# Mutating an antibody Fv against a plasmid stabilization system protein

The target was a plasmid stabilization system protein from Methanomicrobiaceae: MSYRVFFSATARREITRIPRDDALRIGEALVSLAGETDPKRQVKRVQGGQNPPFYSLRVGEYRAILTIVDDVMVIHVIEVGHRRTVYRKY

The starting Fv, numbered sequentially along each chain (H: for heavy, L: for light, with target residues unprefixed): VH: QVQLVQSGAEVKKPGSSVKVSCKASGDTFNTYAISWVRQAPGQGLEWMGGIIMVIGETNYAPKFQDTVTITADKSTNTVYMEMRSLRSEDTAVYYCASIRSSSVFIYFLDPWGQGTLVTVSS VL: QSALTQPASVSGSPGQSITISCTGTSSDLDDFRSFSWYQQHPGKAPKLMIFDDSKRPSGVSNRFSGSKSGNTASLTISGLQVEDEADYYCSSYAFFLSIFVFGGGTKLTVL

Here is the predicted structure of the unmutated complex.
């Protein structure tokens, strides 16, 4: 059983601005992450004390900021963008 | 097994609003993501929007974004669709359906509620 | 926006096979797209017949098969029966947009 991936309104908008090949790589990375038994092992917890915690998935020069809700197996993608435009202090 | 039971038929005047409910029972894993789909008489299916209750995320088709609000009550496993500023062309059967997945990006609608007829006439 | 295009109607005789097509427009992200098919008898809610392009839910006859090539999905019904007379809708889910899209529907008549 795999995690279900849903995008915030912000993430959905940001994806439309990303070059096709990079968006495909981000999609592939999210698919791989959602298939993991423990997705938290594959991502870095971001600083900042968010509740729920935010995690960063690295895909080349891009970052996907996300939360992971284990009890219902959901990955919620909060934002996606180039590392220069995503707040790395997450 | 998930079952979706919708509220009963409504007759409304133009300019008013309607709020249709969709109560889910059974497998709670699949009850947290619901879409709304409408069908005008003699017409096809039209996706209106959906809600993922556990993360509070809603999404609407552009056509409905200004007149439709989808909400949920987790304590009763009930989703609501409210449509405002009703017009006669909003006469339709309104269905809720569970958003299911078989893998990360493979999503589909199963099961469906029985439908709620909303009639808008003077 | 991309509508899914289906023929308005198809017909066949009992025992024959028919295929209903469903064509979407090209998208930069087509690799993250899956098709499903719904059957609707008059006055009833739609029923899922095919998901993930070609998979059948439990309880759906193996007379129903689905396939996809590029942006075109196909539903094939073999051994047509009078009970198959219904409206058929294709649908796709756009992963990155988190939206469903429906085709206009196809009325199947069994003569």
């Amino acid at each position: 059983m795999s995690y279900r991936v849903f995008f915030s309104a912000t993430a959905r908008r940001e994806i439309t601005r990303i070059p096709r090949d990079d968006a495909l790589r981000i999609g592939e990375a999210l698919v791989s992450l959602a298939g993991e038994t423990d997705p938290k092992r594959q991502v870095k917890r971001v600083q900042g004390g968010q509740n729920p915690p935010f995690y960063s998935l690295r895909v080349g020069e891009y970052r996907a900021i996300l939360t992971i809700v284990d009890d219902v197996m959901v990955i919620h993608v909060i934002e996606v963008g180039h590392r220069r435009t995503v707040y790395r202090k997450y | 097994q998930v079952q979706l039971v919708q509220s009963g038929a409504e007759v409304k005047k133009p300019g008013s609003s309607v709020k249709v409910s969709c109560k889910a029972s059974g497998d709670t894993f699949n009850t947290y993501a619901i879409s709304w789909v409408r069908q005008a008489p003699g017409q096809g299916l039209e996706w209106m929007g959906g809600i993922i209750m556990v993360i509070g995320e809603t999404n609407y088709a552009p056509k409905f974004q200004d007149t439709v609000t989808i909400t949920a009550d987790k304590s009763t496993n009930t989703v609501y669709m409210e449509m405002r500023s009703l017009r006669s062309e909003d006469t339709a059967v309104y269905y809720c359906a569970s958003i299911r997945s078989s893998s990360v990006f493979i999503y589909f609608l199963d099961p469906w509620g029985q439908g709620t007829l909303v009639t808008v006439s003077s | 926006q991309s509508a899914l295009t289906q023929p308005a109607s198809v017909s066949g005789s009992p025992g024959q096979s028919i295929t209903i097509s469903c064509t979407g427009t090209s998208s930069d992200l087509d690799d993250f797209r899956s098709f499903s098919w719904y059957q609707q008898h008059p006055g009833k809610a739609p029923k899922l017949m095919i998901f993930d392009d070609s998979k059948r839910p439990s309880g759906v006859s193996n007379r129903f098969s689905g396939s996809k090539s590029g942006n075109t999905a196909s539903l094939t019904i073999s051994g047509l029966q009078v009970e198959d007379e219904a409206d058929y809708y294709c649908s796709s889910y756009a992963f990155f947009l988190s939206i469903f899209v429906f085709g206009g529907g196809t009325k199947l008549t069994v003569l």

Every structure and outcome here came from computational prediction, and nothing was measured in a lab.

Step 1. Once H:V104A + L:D31P was introduced, the Fv became a tighter binder in the prediction, and this variant became the incumbent, the design to build on. In CDR-H3, the smaller H:Ala104 gave up Ala34, kept Val31 and gained a hydrogen bond from its backbone to Ser2. In CDR-L1, proline rested against Leu24, a nonpolar side chain that the aspartate had only grazed. Either mutation could have supplied the gain.

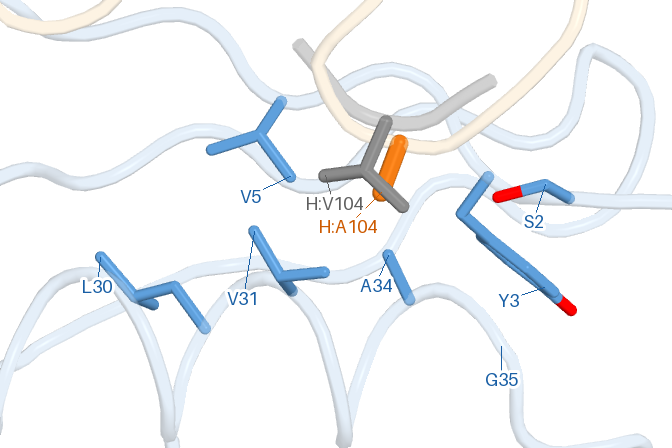
H:V104A beside target Ser2, Val31 and Ala34, with the old side chain in gray, the new one in orange and target residues in blue. Here and below, any dashes link polar atoms that lie close in one sampled model; only those that persist from model to model count as bonds in the text.

Step 2. H:I55L was predicted to be affinity-neutral, so the incumbent stayed. In CDR-H2, isoleucine had leaned on His76, while leucine also reached Phe6 and Val74. The wider contact brought no evident benefit, perhaps because the side chains are so alike in size and hydrophobicity.

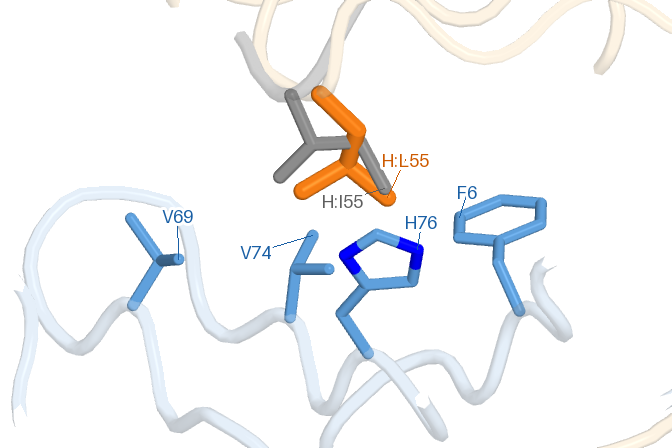
H:I55L with target Phe6, Val69, Val74 and His76.

Step 3. L:F95W likely made the Fv a tighter binder than the incumbent, according to the model, and was kept. The CDR-L3 phenylalanine had touched Val5, Phe7 and Val31. Tryptophan retained these, reached Gly27 and hydrogen-bonded to the Val5 backbone. Its larger ring and NH donor plausibly suited a nonpolar patch beside exposed backbone. The gain came despite losses elsewhere, including the salt bridge from H:Glu57 to Arg12.

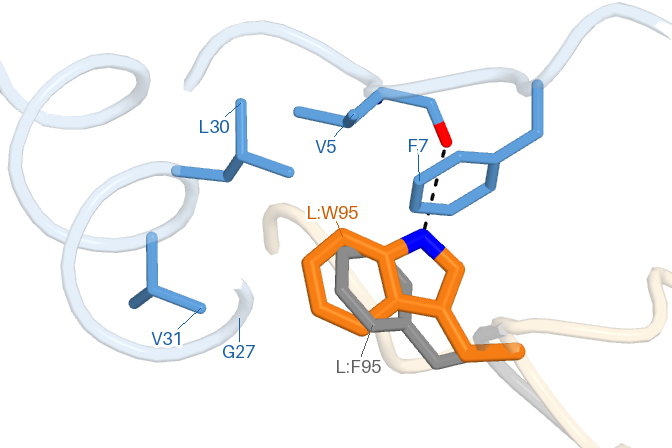
L:F95W among target Val5, Phe7, Gly27 and Val31.

Step 4. With H:I52V + H:F105Y, recognition of the target was expected to continue unaltered, and the pair was set aside. Valine in CDR-H2 met Phe6 as isoleucine had, and tyrosine in CDR-H3 took over phenylalanine's contact with Val31. Both swaps largely preserved the local chemistry.

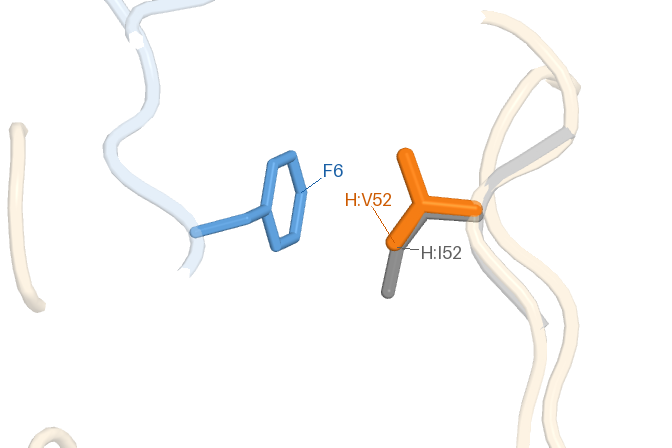
H:I52V next to target Phe6.

Step 5. The computed change in binding for H:V54M + H:E57N + H:T58I + H:N59Y was a large decrease, and the incumbent stood. H:Met54 still met Val72, while H:Ile58 made no lasting contact. H:Asn57 held His76 but left Ser8, and H:Tyr59 lost asparagine's hydrogen bond to Arg12, although both bonded to the Phe7 backbone. Removing a negative charge and a polar partner near Arg12 may have hurt, but no mutation was isolated.

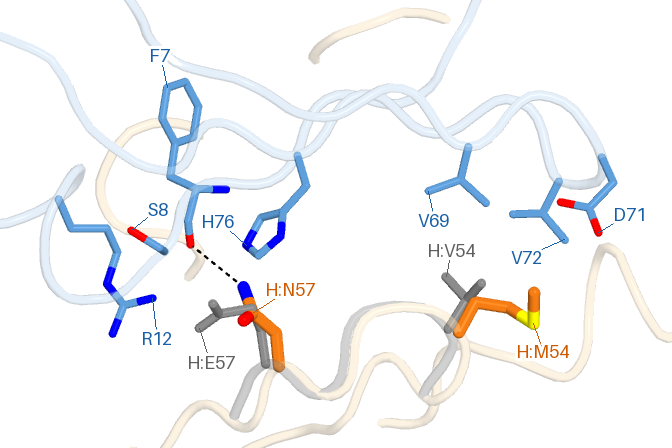
H:E57N and H:V54M with target Phe7, Ser8, Arg12, Val72 and His76.

Step 6. The modelled interaction of the H:F29Y + H:N59S + L:D30E + L:L97A variant kept the strength of the incumbent, which remained in place. H:Tyr29 settled more firmly against Val72, while the short H:Ser59 lost the hydrogen bond to Arg12. Both light-chain positions were marginal before and after. H:Glu57 regained its salt bridge to Arg12, so gains and losses may have cancelled.

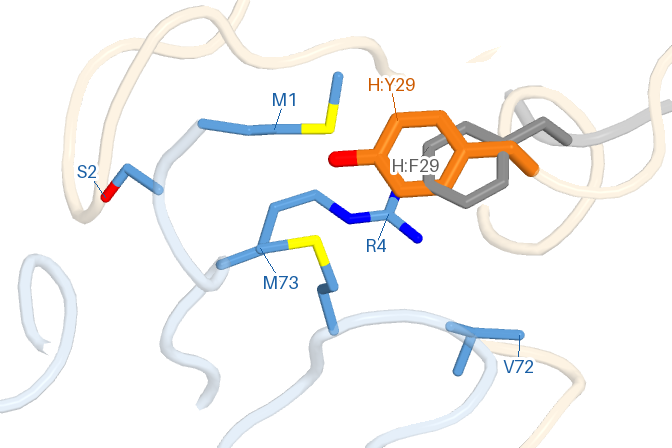
H:F29Y near target Arg4, Val72 and Met73.

Step 7. Once H:F105Y was introduced alone, predicted binding became neither tighter nor weaker, and the incumbent was unchanged. Either aromatic ring lay against Val31, and the added hydroxyl found no hydrogen-bonding partner on the target.

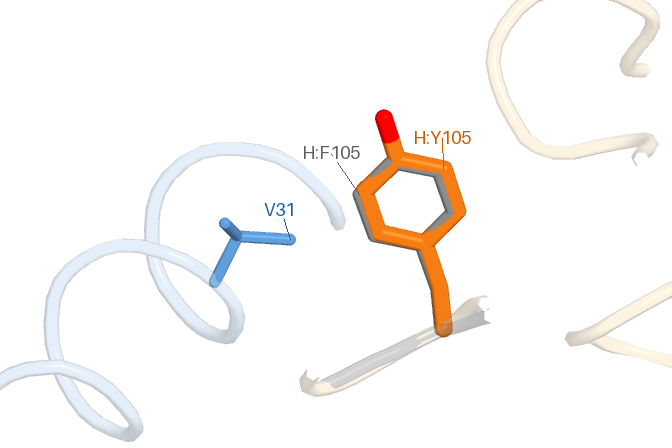
H:F105Y beside target Val31.

Step 8. H:I52V + H:M53I + H:F105Y + H:Y107F was predicted to be affinity-enhancing, and all four mutations were carried forward. H:Val52 and H:Tyr105 preserved the contacts with Phe6 and Val31, and H:Ile53, like the methionine, had no stable target partner. In CDR-H3, H:Phe107 gave up tyrosine's hydrogen bond to the Val5 backbone but touched Arg4 as well as Phe6. H:Glu57 also recovered its links to Arg12 and the Ala9 backbone. Since step 4 had been neutral, H:M53I, H:Y107F or the combination probably mattered.

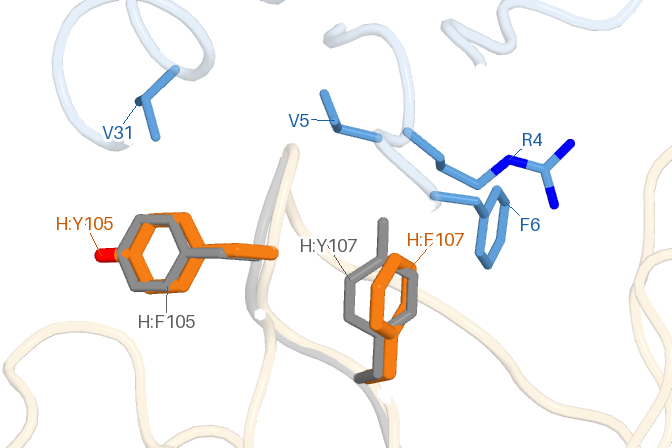
H:Y107F and H:F105Y with target Arg4, Val5, Phe6 and Val31.

Step 9. H:E57H + L:S98R likely made a far looser binder than the incumbent, by the model's estimate, and was discarded. Histidine kept a hydrogen bond to His76 but lost glutamate's contacts with Ser8, Ala9 and Arg12. In CDR-L3, arginine reached Phe7 and its backbone, where serine had hardly engaged, yet brought positive charge close to Arg12. Trading attraction for repulsion there was a plausible cause.

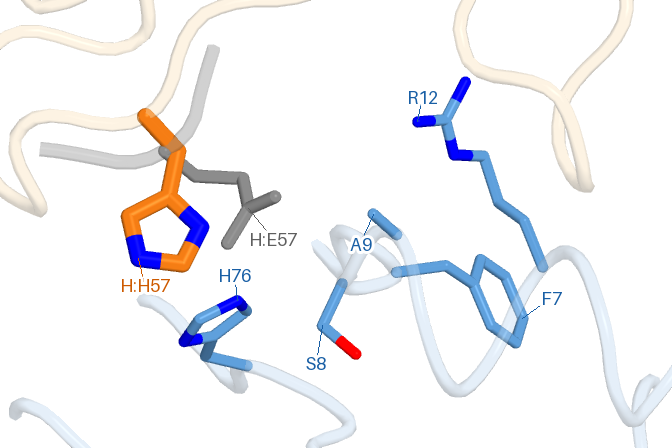
H:E57H among target Ser8, Ala9, Arg12 and His76.

Step 10. With H:V52I + L:W95F, both returns to starting residues, recognition was expected to deteriorate, so neither was adopted. H:Ile52 touched Phe6 just as valine had. L:Phe95 stayed against Val5 and Phe7 but lost Gly27, Val31 and the hydrogen bond to the Val5 backbone, making it the likelier cause.

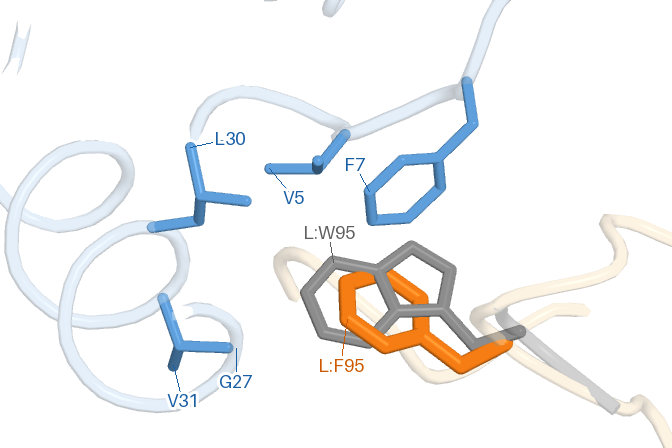
L:W95F with target Val5, Phe7, Gly27 and Val31.

Step 11. For L:W95F alone, the computed change in binding was a decrease, and tryptophan stayed. Phenylalanine shed the same contacts as in step 10, this time with H:Val52 intact. Together with step 3, this isolated the value of the indole, though it could not separate ring size from hydrogen bonding.

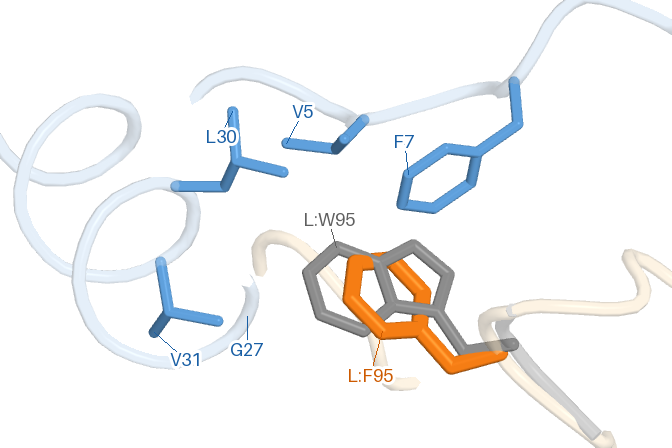
L:W95F beside target Val5, Phe7, Gly27, Leu30 and Val31.

Step 12. The interaction made by the H:T31E variant matched the incumbent's predicted strength and did not displace it. This CDR-H1 threonine had made no persistent contact, whereas glutamate touched Val72 and hydrogen-bonded to Arg4 through its own backbone. The new charge formed no salt bridge, which may be why it added little.

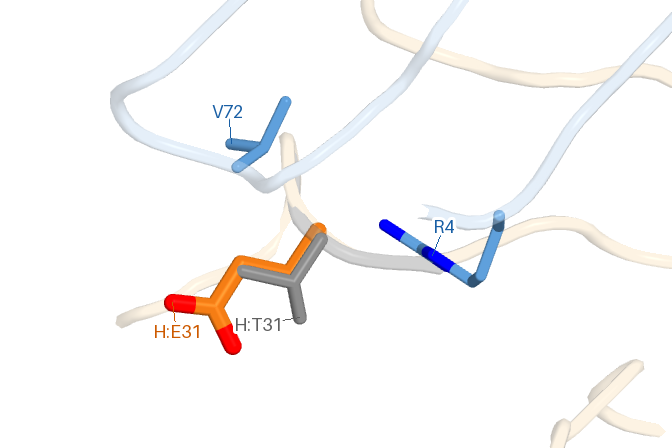
H:T31E near target Arg4 and Val72.

Step 13. Once H:S101D was introduced, the modelled Fv bound neither more tightly nor more weakly, so serine was retained. Aspartate kept this CDR-H3 position's contact with Arg4 and added a salt bridge. Pairing charges means stripping some water from them, a cost that may have offset the attraction.

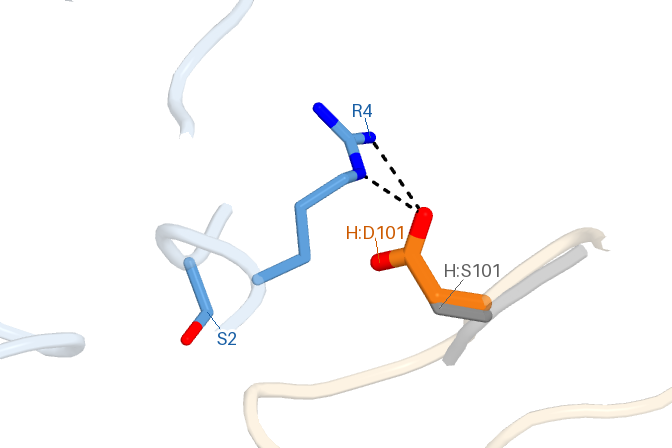
H:S101D with target Ser2 and Arg4.

Step 14. H:N30S + H:V52I + H:I106V + L:W95L was predicted to be strongly affinity-reducing and was dropped. Heavy-chain positions 30 and 106 had no regular target contact in either form, and H:Ile52 still met Phe6. L:Leu95 lost Gly27, Val31 and the bond to the Val5 backbone, while H:Glu57 lost its polar links to Arg12 and His76. Step 11 pointed to the missing tryptophan, though the other mutations may have deepened the fall.

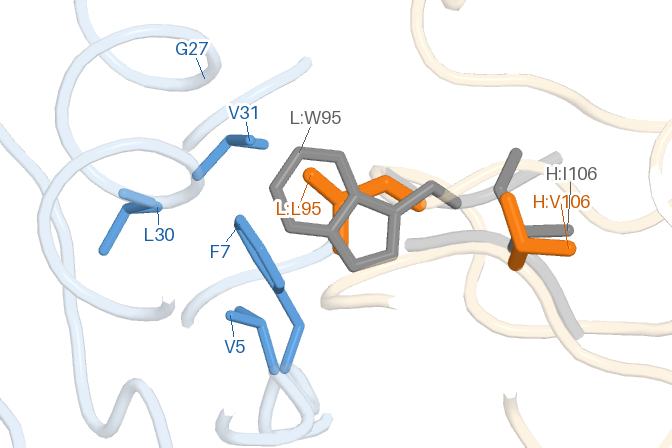
L:W95L and H:I106V with target Val5, Phe7, Gly27 and Val31.

Step 15. H:V54L + H:S101D likely left predicted binding neither tighter nor looser, and the incumbent held. The longer leucine in CDR-H2 met Val72 as valine had. Aspartate again formed a salt bridge with Arg4, and again no advantage emerged.

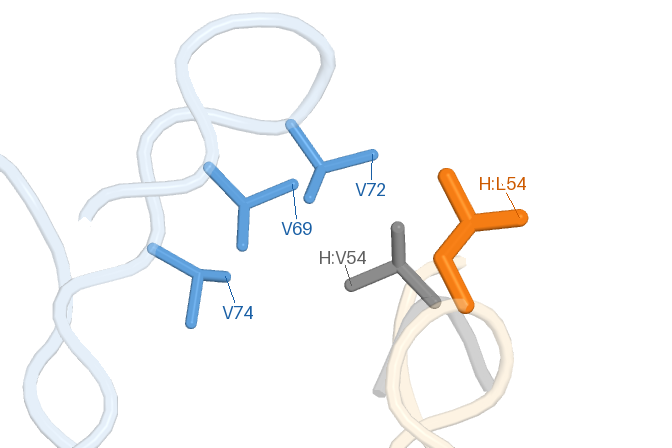
H:V54L beside target Val69, Val72 and Val74.

Step 16. With H:S101Y + H:F107Y + L:L97F + L:S98R, recognition was expected to worsen, and the set was rejected. H:Tyr101 and H:Tyr107 added hydrogen bonds to the backbone at Ser2 and Val5, and L:Phe97 engaged Ile15 and Thr16, where leucine had been peripheral. However, L:Arg98 again sat near Arg12, and the backbone bonds from H:Thr58 to Arg12 and H:Ala104 to Val5 disappeared. As in step 9, charge repulsion was a suspect.

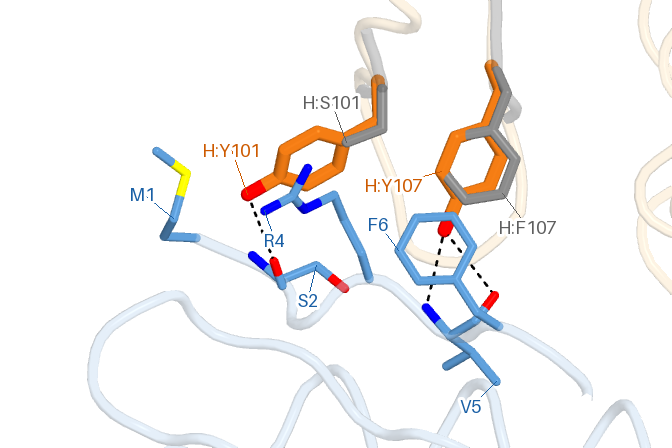
H:F107Y and H:S101Y with target Ser2, Arg4, Val5 and Phe6.

Step 17. For H:Y32L + H:F107Y, no change in binding was computed, so the incumbent remained. Leucine in CDR-H1 lost a faint contact with Arg4. H:Tyr107 regained its bond to the Val5 backbone, while H:Thr58 and H:Ala104 lost the same bonds as in step 16. Those losses therefore seemed tolerable, and H:Y107F alone looked unlikely to explain step 8.

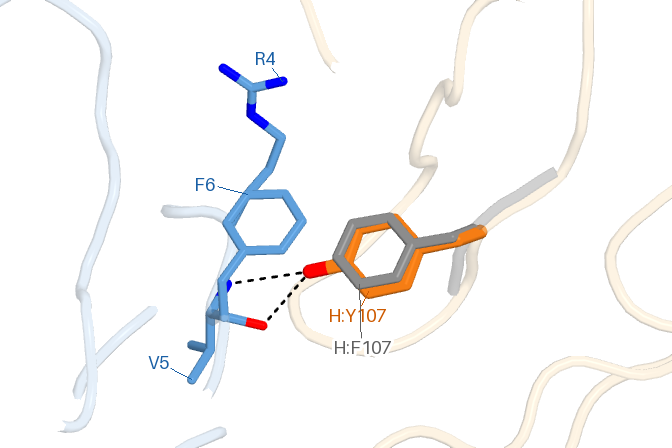
H:F107Y near target Arg4, Val5 and Phe6.

Step 18. The modelled interaction of the H:Y105V variant lost strength against the incumbent, so tyrosine was kept. Valine only brushed Val31, where the ring had rested. H:Ala104 also lost Val31 and L:Phe32 lost Leu24, although L:Trp95 picked up Leu30. Since phenylalanine and tyrosine had been interchangeable, the bulk of the ring probably mattered more than its hydroxyl.

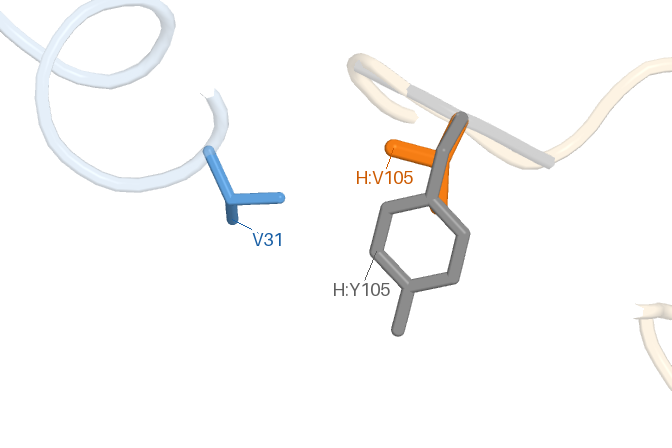
H:Y105V next to target Val31.

The best design was the one from step 8, predicted to bind far better than the start and with a confidently modelled interface. It carried H:I52V + H:M53I + H:V104A + H:F105Y + H:Y107F + L:D31P + L:F95W.

Its sequence: VH: QVQLVQSGAEVKKPGSSVKVSCKASGDTFNTYAISWVRQAPGQGLEWMGGIVIVIGETNYAPKFQDTVTITADKSTNTVYMEMRSLRSEDTAVYYCASIRSSSAYIFFLDPWGQGTLVTVSS VL: QSALTQPASVSGSPGQSITISCTGTSSDLDPFRSFSWYQQHPGKAPKLMIFDDSKRPSGVSNRFSGSKSGNTASLTISGLQVEDEADYYCSSYAWFLSIFVFGGGTKLTVL

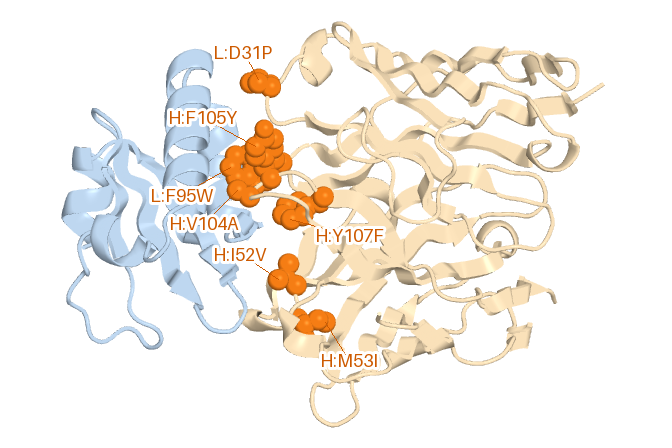
The final complex, with the target in pale blue, the binder in pale orange and side chains that differ from the start as orange spheres.

The predictions favored aromatic cover over the target's nonpolar surface around Val5, Phe7, Gly27 and Val31. The clearest preferences were tryptophan at L:95, which also bonded to the target backbone, and either phenylalanine or tyrosine at H:105. L:Phe32 and L:Phe96 completed that cover but were never varied. A small H:Ala104 and a nonpolar L:Pro31 were favored as a pair. Around Phe6, Val72 and His76, similar aliphatic residues were tolerated at H:52, H:54 and H:55, as was either ring at H:107.

Near Arg12, the predictions favored keeping the acidic H:Glu57 and a small, uncharged residue at L:98, although that evidence came from combined mutations and the salt bridge itself did not always track the outcome. Extra acidic residues near Arg4 earned nothing. The changes to avoid were shrinking the rings at L:95 or H:105 and, more tentatively, placing positive charge beside Arg12.